Biochemist: What surface of the target does the binder cover?

Structural biologist: A patch of strands, loops and helix on the small ribosomal subunit protein bS16, from the Cyanobacteriota/Melainabacteria group, where arginines and lysines surround hydrophobic side chains. The binder, an 86-residue minibinder, meets it mainly with its second and third helices. All structures and binding effects here are computed, not measured.

Biochemist: The target is MVKIRLKRLGAKRNPIYRIIVIDSREKREGKAILELGFYNPKKKELKFDKAKALEWIKTGAQPSETVQYLIDNSSDEGILIKKAETTEKKLSKKAKAKLEAEKKETAEVTA

The starting binder is SEIIRVLREILRIIERRGEEFGDFYELFEHLLERVKSGESKEEIRDTFRGYYLVFREIMEQEAKPEYYSFEKKMEEKLRELERLLQ

Structure prediction before any mutation:
């Protein structure tokens, strides 16, 4: 059975995890079929080949709960999507930018 | 606060294993720093859930009889923290 899961880098106090495709029988050697990318939960950094991950899943690979979470919460480019609060701030920033541009146009006319 | 107390207990449990689970120490120490810095409860909850998922996956993959006591102590405190963050 092929799985997609996290793998520890082995360095102490280093919370960076590789996202790997592995045959579930490979334990001691720890050799992955493919390394898809990495995840740093501390820095909220994610970069992985999501398209390739989805290809493996389509052919029967089993993603771990964590890998499924990362798939569900990442862009098509394999980058982590920020929480809803960040999205709200972006919308507010966009609204402020529109208002600022309108205000600047008015000031030009009177100057 | 109750959240800070529980996080410190989590860090002590991990520290008693020496450097064996230093990656988890870094995660929960950083979570404690974020709590102390005044991040919202929602931001802390989201961060915690991510760390808890990683913890569960790694411990499931590396299951050993000698980890049983560590896992039980950690799970007890992680569930307590989860309740406090609801």
């Amino acid at each position: 059975m092929v799985k997609i899961r996290l793998k520890r880098l082995g360095a102490k106090r280093n919370p960076i995890y590789r996202i790997i495709v592995i045959d579930s029988r490979e334990k001691r050697e720890g050799k992955a079929i493919l390394e898809l990318g990495f995840y740093n939960p501390k820095k909220k950094e994610l970069k992985f080949d999501k398209a390739k991950a989805l290809e493996w899943i389509k052919t029967g690979a089993q993603p771990s709960e964590t890998v499924q979470y990362l798939i569900d919460n990442s862009s098509d480019e394999g980058i982590l999507i920020k929480k809803a609060e960040t999205t709200e701030k972006k919308l507010s920033k966009k609204a402020k930018a529109k208002l600022e541009a309108e205000k600047k146009e008015t000031a030009e006319v009177t100057a | 606060s109750e959240i800070i107390r529980v996080l410190r207990e989590i860090l002590r449990i991990i520290e008693r294993r020496g450097e064996e689970f230093g990656d988890f120490y870094e995660l929960f120490e950083h979570l404690l720093e974020r709590v102390k810095s005044g991040e919202s409860k929602e931001e802390i909850r989201d961060t915690f859930r991510g760390y808890y998922l990683v913890f569960r996956e790694i411990m499931e993959q590396e299951a050993k009889p000698e980890y049983y006591s560590f896992e039980k102590k950690m799970e007890e405190k992680l569930r307590e923290l989860e309740r406090l963050l609801q």

Each variant builds on, and is compared with, the best design so far. Binder Tyr25, in helix 2, lies against target Arg13. Is Tyr25→Asp predicted to harm or help the complex?

Structural biologist: Neither; it is roughly neutral. Asp25 and binder Glu29 both form salt bridges with Arg13, which may only compensate for the lost ring.

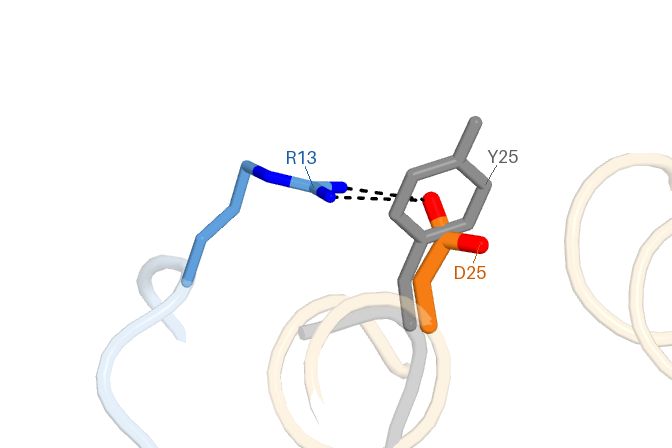
Tyr25→Asp beside target Arg13, with the old side chain gray, the new one orange and target residues blue. The close-ups each come from a single predicted structure, whose polar contacts are dashed; a bond that most other predictions lack is treated as absent in the text.

Biochemist: Val54, in helix 3, rests on target Leu6 and Tyr17. Does the modelled Val54→Gly variant hold on as well?

Structural biologist: No, far less well. Glycine only grazes target Thr66, and binder Asp23 loses its hold on Tyr17. Removing valine probably leaves a hydrophobic gap and loosens the helix.

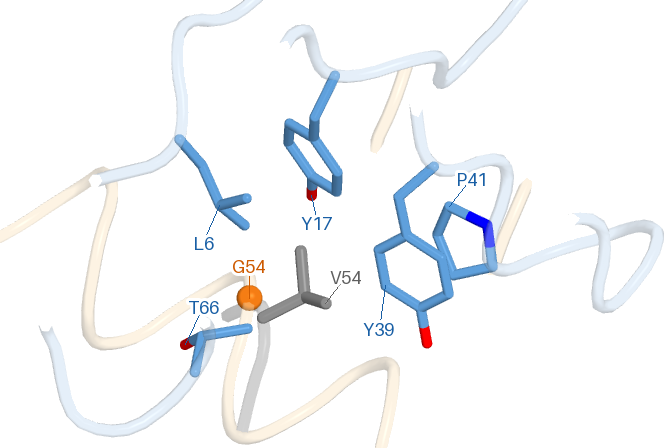
Val54→Gly with target Leu6, Tyr17 and Thr66.

Biochemist: Asp46, in helix 3, has no stable target contact. How would you categorise Asp46→Glu?

Structural biologist: Affinity-neutral, by prediction. The pose moves and binder Arg56 pairs with target Glu65, but Glu46 finds no lasting partner either.

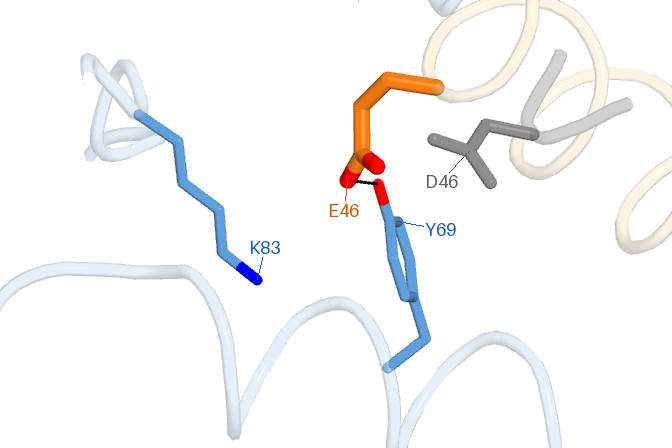
Asp46→Glu near target Tyr69 and Lys83.

Biochemist: Ser40, in a loop, also lacks a regular partner. Would you expect Ser40→Asn to destabilise the complex?

Structural biologist: No, stability likely stays the same. Asn40 remains unengaged, and the Arg56–Glu65 bridge appears again without evident benefit.

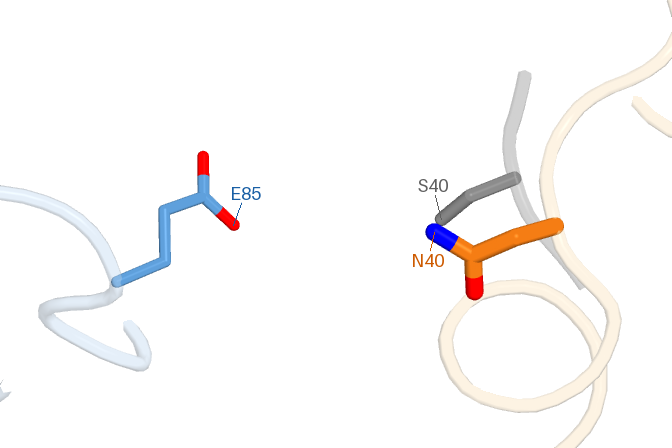
Ser40→Asn near target Glu85.

Biochemist: Loop residue Glu19 touches target Lys12. Glu57, in helix 3, hydrogen-bonds to target Ser64, Thr66 and the Leu6 backbone. Is Glu19→Gln/Glu57→Gln predicted to bind more tightly or more loosely?

Structural biologist: More loosely. Gln19 just brushes target Ala11. Gln57 keeps the Ser64 and Thr66 bonds but loses the backbone one, and binder Gln61 loses its bond to target Arg5. A carboxylate may accept those bonds better, though either mutation could contribute.

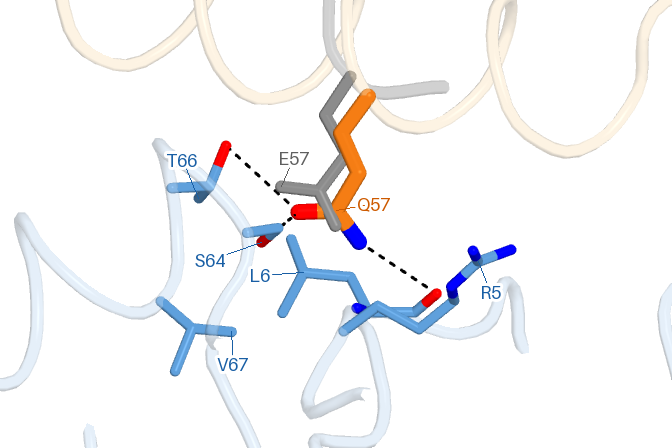
Glu57→Gln with target Arg5, Leu6, Ser64 and Thr66.

Biochemist: Glu43, in helix 3, forms a salt bridge with target Lys83. Would you keep or drop Glu43→Lys/Glu57→Gln?

Structural biologist: Drop it; predicted binding suffers badly. The pose changes, Lys43 has no settled contact, and the same two hydrogen bonds disappear. Repulsion from Lys83 may add to the cost of Gln57.

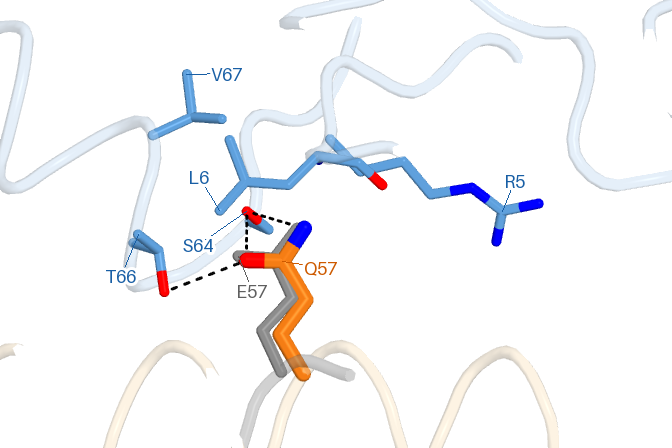
Glu57→Gln, from the Glu43→Lys/Glu57→Gln variant, with target Leu6, Ser64 and Thr66.

Biochemist: Leu27, in helix 2, nestles against target Pro15, Pro41 and Lys42. Is Leu27→Lys harmful or helpful?

Structural biologist: Very harmful in the prediction, which yields no reliable bound arrangement. A positive charge probably fits poorly between two prolines and beside a lysine.

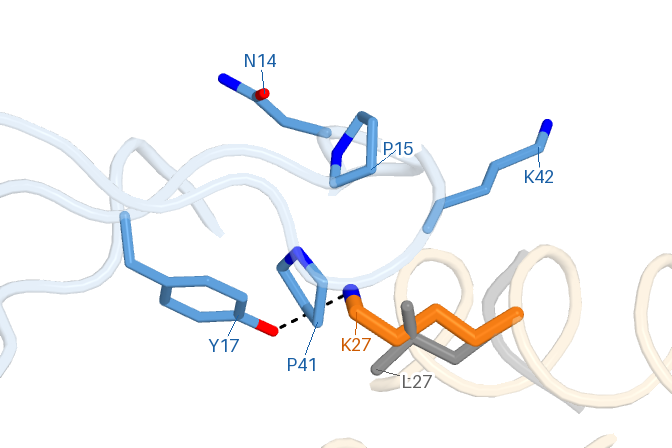
Leu27→Lys with target Pro15, Pro41 and Lys42.

Biochemist: Back to Glu43, the partner of target Lys83. Does Glu43→Leu hold on as well?

Structural biologist: Yes, just as well in the model. In a shifted pose, Leu43 meets target Thr87 and the Arg56–Glu65 bridge forms. The Lys83 bridge therefore seems dispensable.

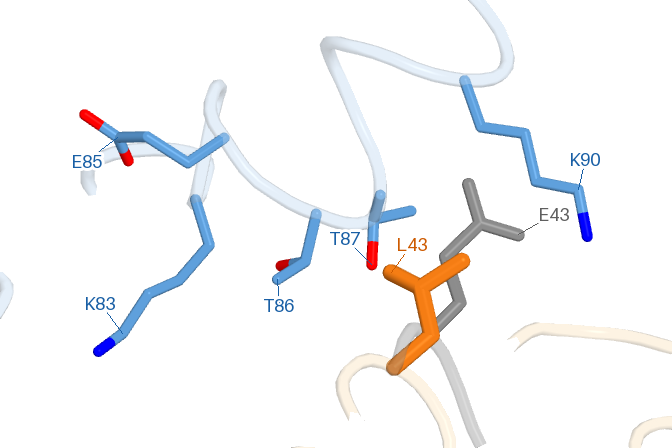
Glu43→Leu with target Lys83 and Thr87.

Biochemist: How would you categorise Glu57→Phe, at the position bonded to target Leu6, Ser64 and Thr66?

Structural biologist: As strongly affinity-reducing in the prediction, with no convincing docked structure. The ring cannot replace those hydrogen bonds and is probably too bulky.

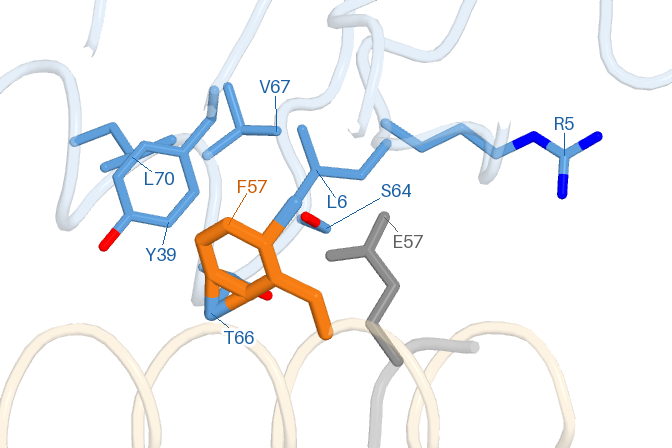
Glu57→Phe with target Leu6, Ser64 and Thr66.

Biochemist: Glu26, in helix 2, touches target Arg13 and Pro15 and pairs with Lys42, while Val54 covers Leu6 and Tyr17. Would you expect Glu26→Leu/Val54→Met to destabilise the complex?

Structural biologist: Yes, it likely does. Leu26 retains only Arg13, and binder Tyr51 loses Lys42. Met54 additionally reaches target Tyr39 and Pro41, so the lost salt bridge or crowding may outweigh the extra packing.

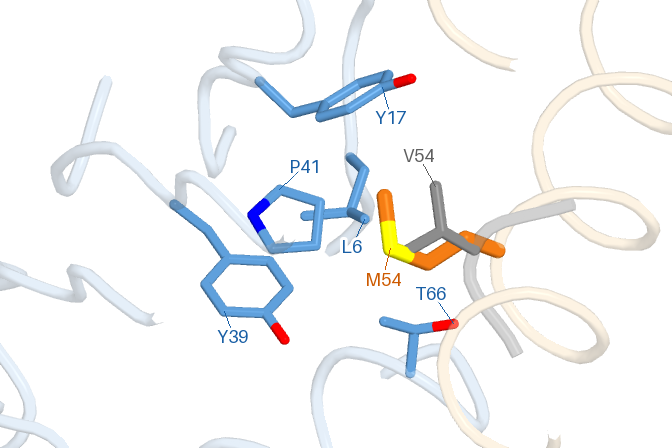
Val54→Met with target Leu6, Tyr17, Tyr39 and Pro41.

Biochemist: Gln61, a turn beyond Glu57, hydrogen-bonds to target Arg5 and, like Glu57, to the Leu6 backbone. Is Glu57→Leu/Gln61→Arg tighter or looser?

Structural biologist: Much looser, as computed, and its placement is uncertain. Leucine's side chain cannot hydrogen-bond and Arg61 may repel Arg5, but their effects are not separated.

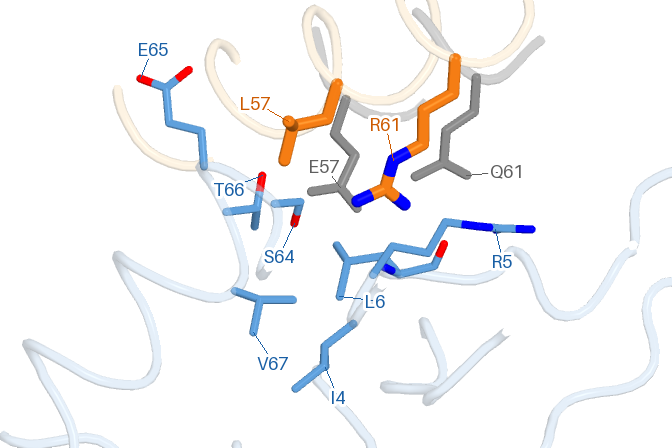
Glu57→Leu/Gln61→Arg laid onto the earlier design's pose, with target Arg5, Leu6, Ser64 and Thr66.

Biochemist: In helix 3, Tyr51 leans on target Pro41 and Lys42, and Leu53 on Glu65 and Tyr69, with a backbone bond to Thr66. Keep or drop Tyr51→Gly/Leu53→Thr?

Structural biologist: Drop it; predicted binding weakens. The binder repositions, Gly51 scarcely reaches Pro41 and Thr53 only skims Thr66. Both smaller residues presumably bury less surface.

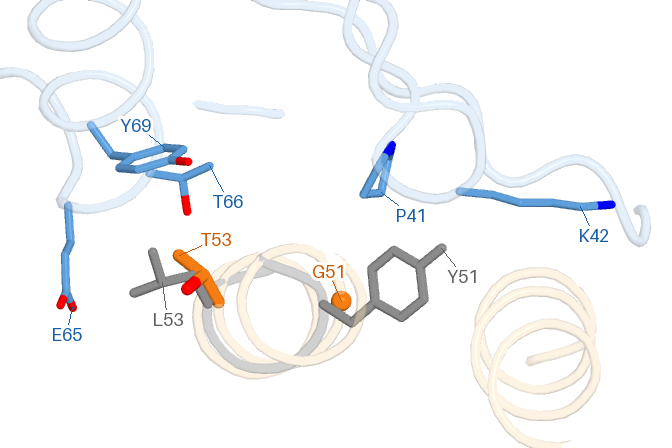
Tyr51→Gly/Leu53→Thr with target Pro41, Lys42, Glu65, Thr66 and Tyr69.

Biochemist: Leu27 contacts target Pro15, Pro41 and Lys42, and His30, a turn along, also touches Lys42. Is Leu27→Met/His30→Tyr harmful or helpful?

Structural biologist: Helpful, by prediction, and it becomes the best design so far. Met27 covers both prolines and Tyr30 lies against Lys42. The pose adjusts, bringing binder Asp46 and Thr47 to target Lys44, and Val54 to Pro41. Flexible methionine and a larger ring may fit better, though neither earns the credit alone.

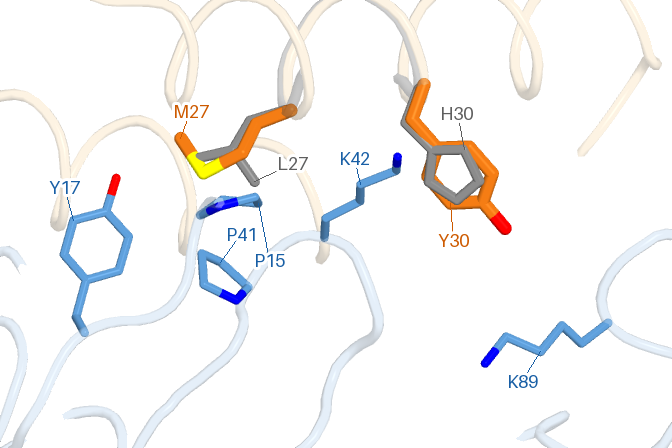
Leu27→Met/His30→Tyr with target Pro15, Pro41 and Lys42, the old binder laid onto the new pose.

Biochemist: Asp23, in helix 2, pairs with target Arg8, touches Pro15 and hydrogen-bonds to Tyr17. Leu53 sits on Glu65, Thr66 and Tyr69. Does Asp23→Leu/Leu53→Gln hold on as well?

Structural biologist: No, the predicted hold is far weaker, with no trustworthy pose. Leucine cannot supply aspartate's polar bonds, and glutamine may pack less well; either could be responsible.

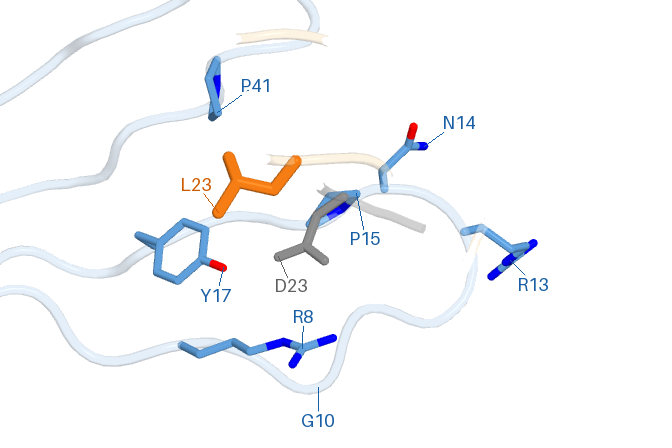
Asp23→Leu with target Arg8, Pro15 and Tyr17.

Biochemist: Gly50, in helix 3, hardly reaches target Tyr39 and Tyr69. How would you categorise Gly50→Pro?

Structural biologist: Affinity-enhancing in the model, making this the best design so far. Pro50 packs against Tyr69, and binder Asp23 gains a backbone bond to target Lys12, although the recently gained Lys44 and Pro41 contacts lapse. Proline usually strains helices, but here its ring probably fills space that glycine leaves empty.

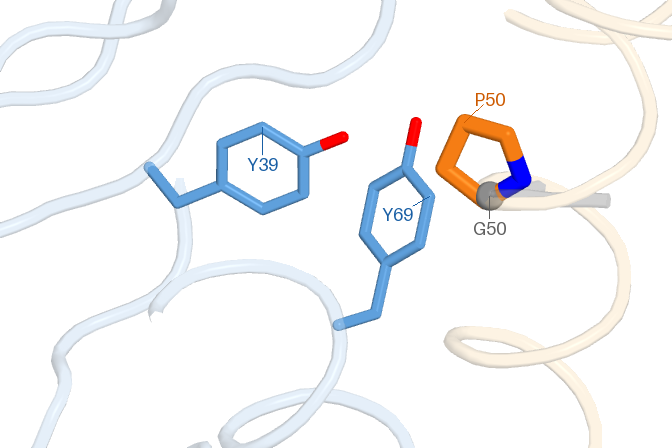
Gly50→Pro with target Tyr39 and Tyr69.

Biochemist: Asp46 now touches target Lys83. Would you expect Asp46→Glu to destabilise this complex?

Structural biologist: No, stability is likely unchanged. Glu46 only glances off target Tyr69 and Lys90, suggesting a peripheral position.

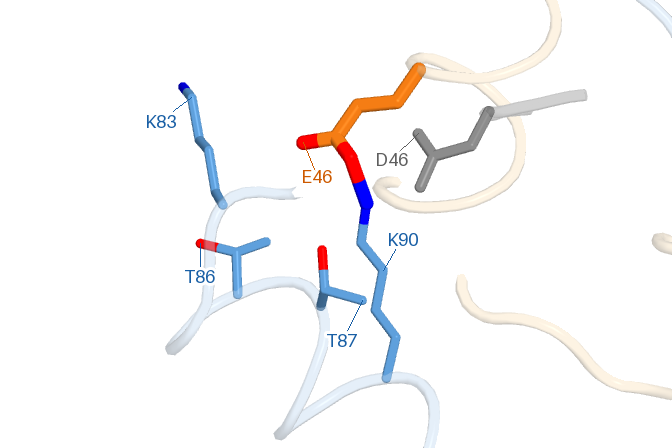
Asp46→Glu near target Lys83 and Lys90.

Biochemist: Met27 covers target Pro15 and Pro41, and Pro50 meets Tyr69. Is Met27→Leu/Pro50→Gly, retaining Tyr30, tighter or looser?

Structural biologist: Much looser, the prediction says. Leu27 touches both prolines and regains Lys42, but Gly50 loses Tyr69 and binder Phe21 leaves target Arg8. Tyr30 seems insufficient without Met27 and Pro50.

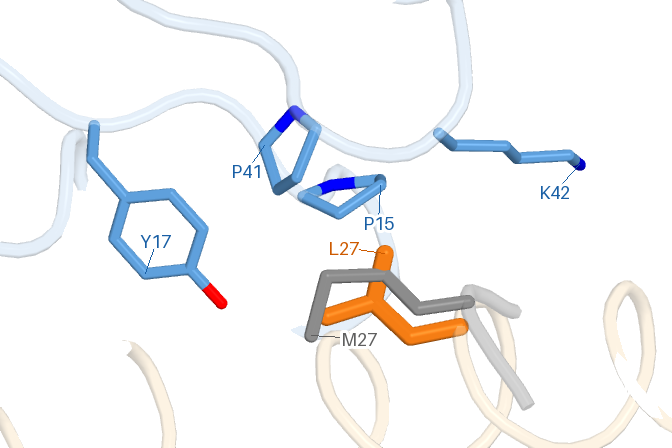
Met27→Leu with target Pro15, Pro41 and Lys42.

Biochemist: Asp46 touches target Lys83, and Gln61 bonds to Arg5 and Leu6. Keep or drop Asp46→Ser/Gln61→Ala?

Structural biologist: Either way; predicted binding hardly shifts, so the best design so far stands. Ser46 grazes Tyr69, Ala61 grazes Arg5, and the Asp23–Lys12 bond goes. Gln61's hydrogen bonds apparently add little, perhaps because water can replace them.

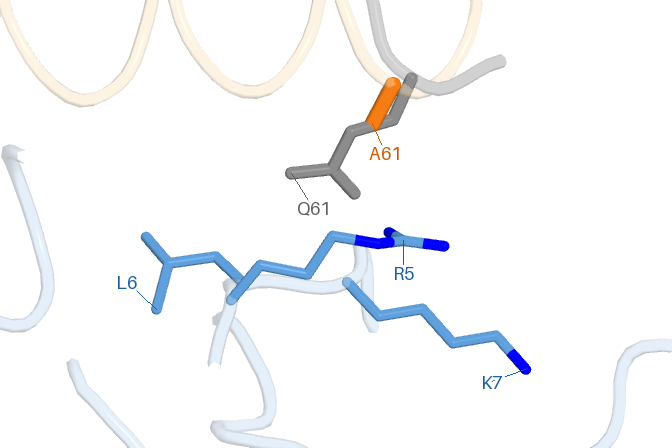
Gln61→Ala with target Arg5 and Leu6.

Biochemist: Which design is best overall?

Structural biologist: The one carrying Leu27→Met/His30→Tyr/Gly50→Pro, predicted to bind far better than the start, with a confidently modelled interface.

Its sequence is SEIIRVLREILRIIERRGEEFGDFYEMFEYLLERVKSGESKEEIRDTFRPYYLVFREIMEQEAKPEYYSFEKKMEEKLRELERLLQ

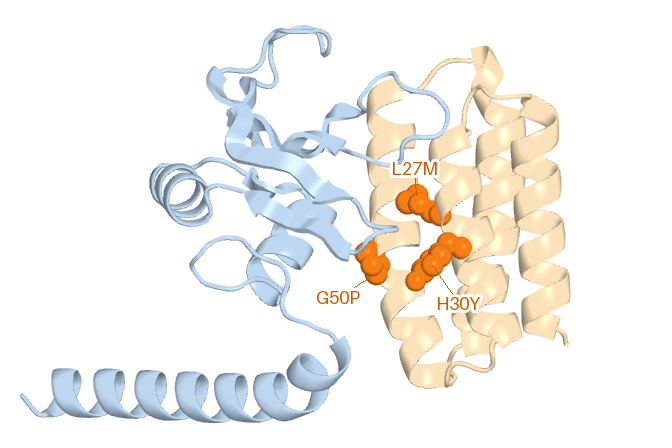
The final complex, target pale blue and binder pale orange, with side chains that differ from the start as orange spheres.

Biochemist: What does this target want from a binder?

Structural biologist: The predictions favor a hydrophobic centre with well-placed acids around it. Binder Val54 covers target Leu6 and Tyr17, Met27 covers Pro15 and Pro41, and Pro50 meets Tyr69. Binder Glu57 accepts hydrogen bonds from target Leu6, Ser64 and Thr66, and every variant replacing it fares worse.

On the evidence of paired mutations only, they also favor acids at binder positions 23 and 26, facing target Arg8 and Lys42, tyrosines at 30 and 51, and leucine at 53. Positions 25, 40, 43, 46 and 61 tolerate some change, though variants with a positive charge at 43 or 61 do poorly alongside mutations at 57. Above all, the predictions argue against lysine at 27, glycine at 54 and a greasy side chain at 57.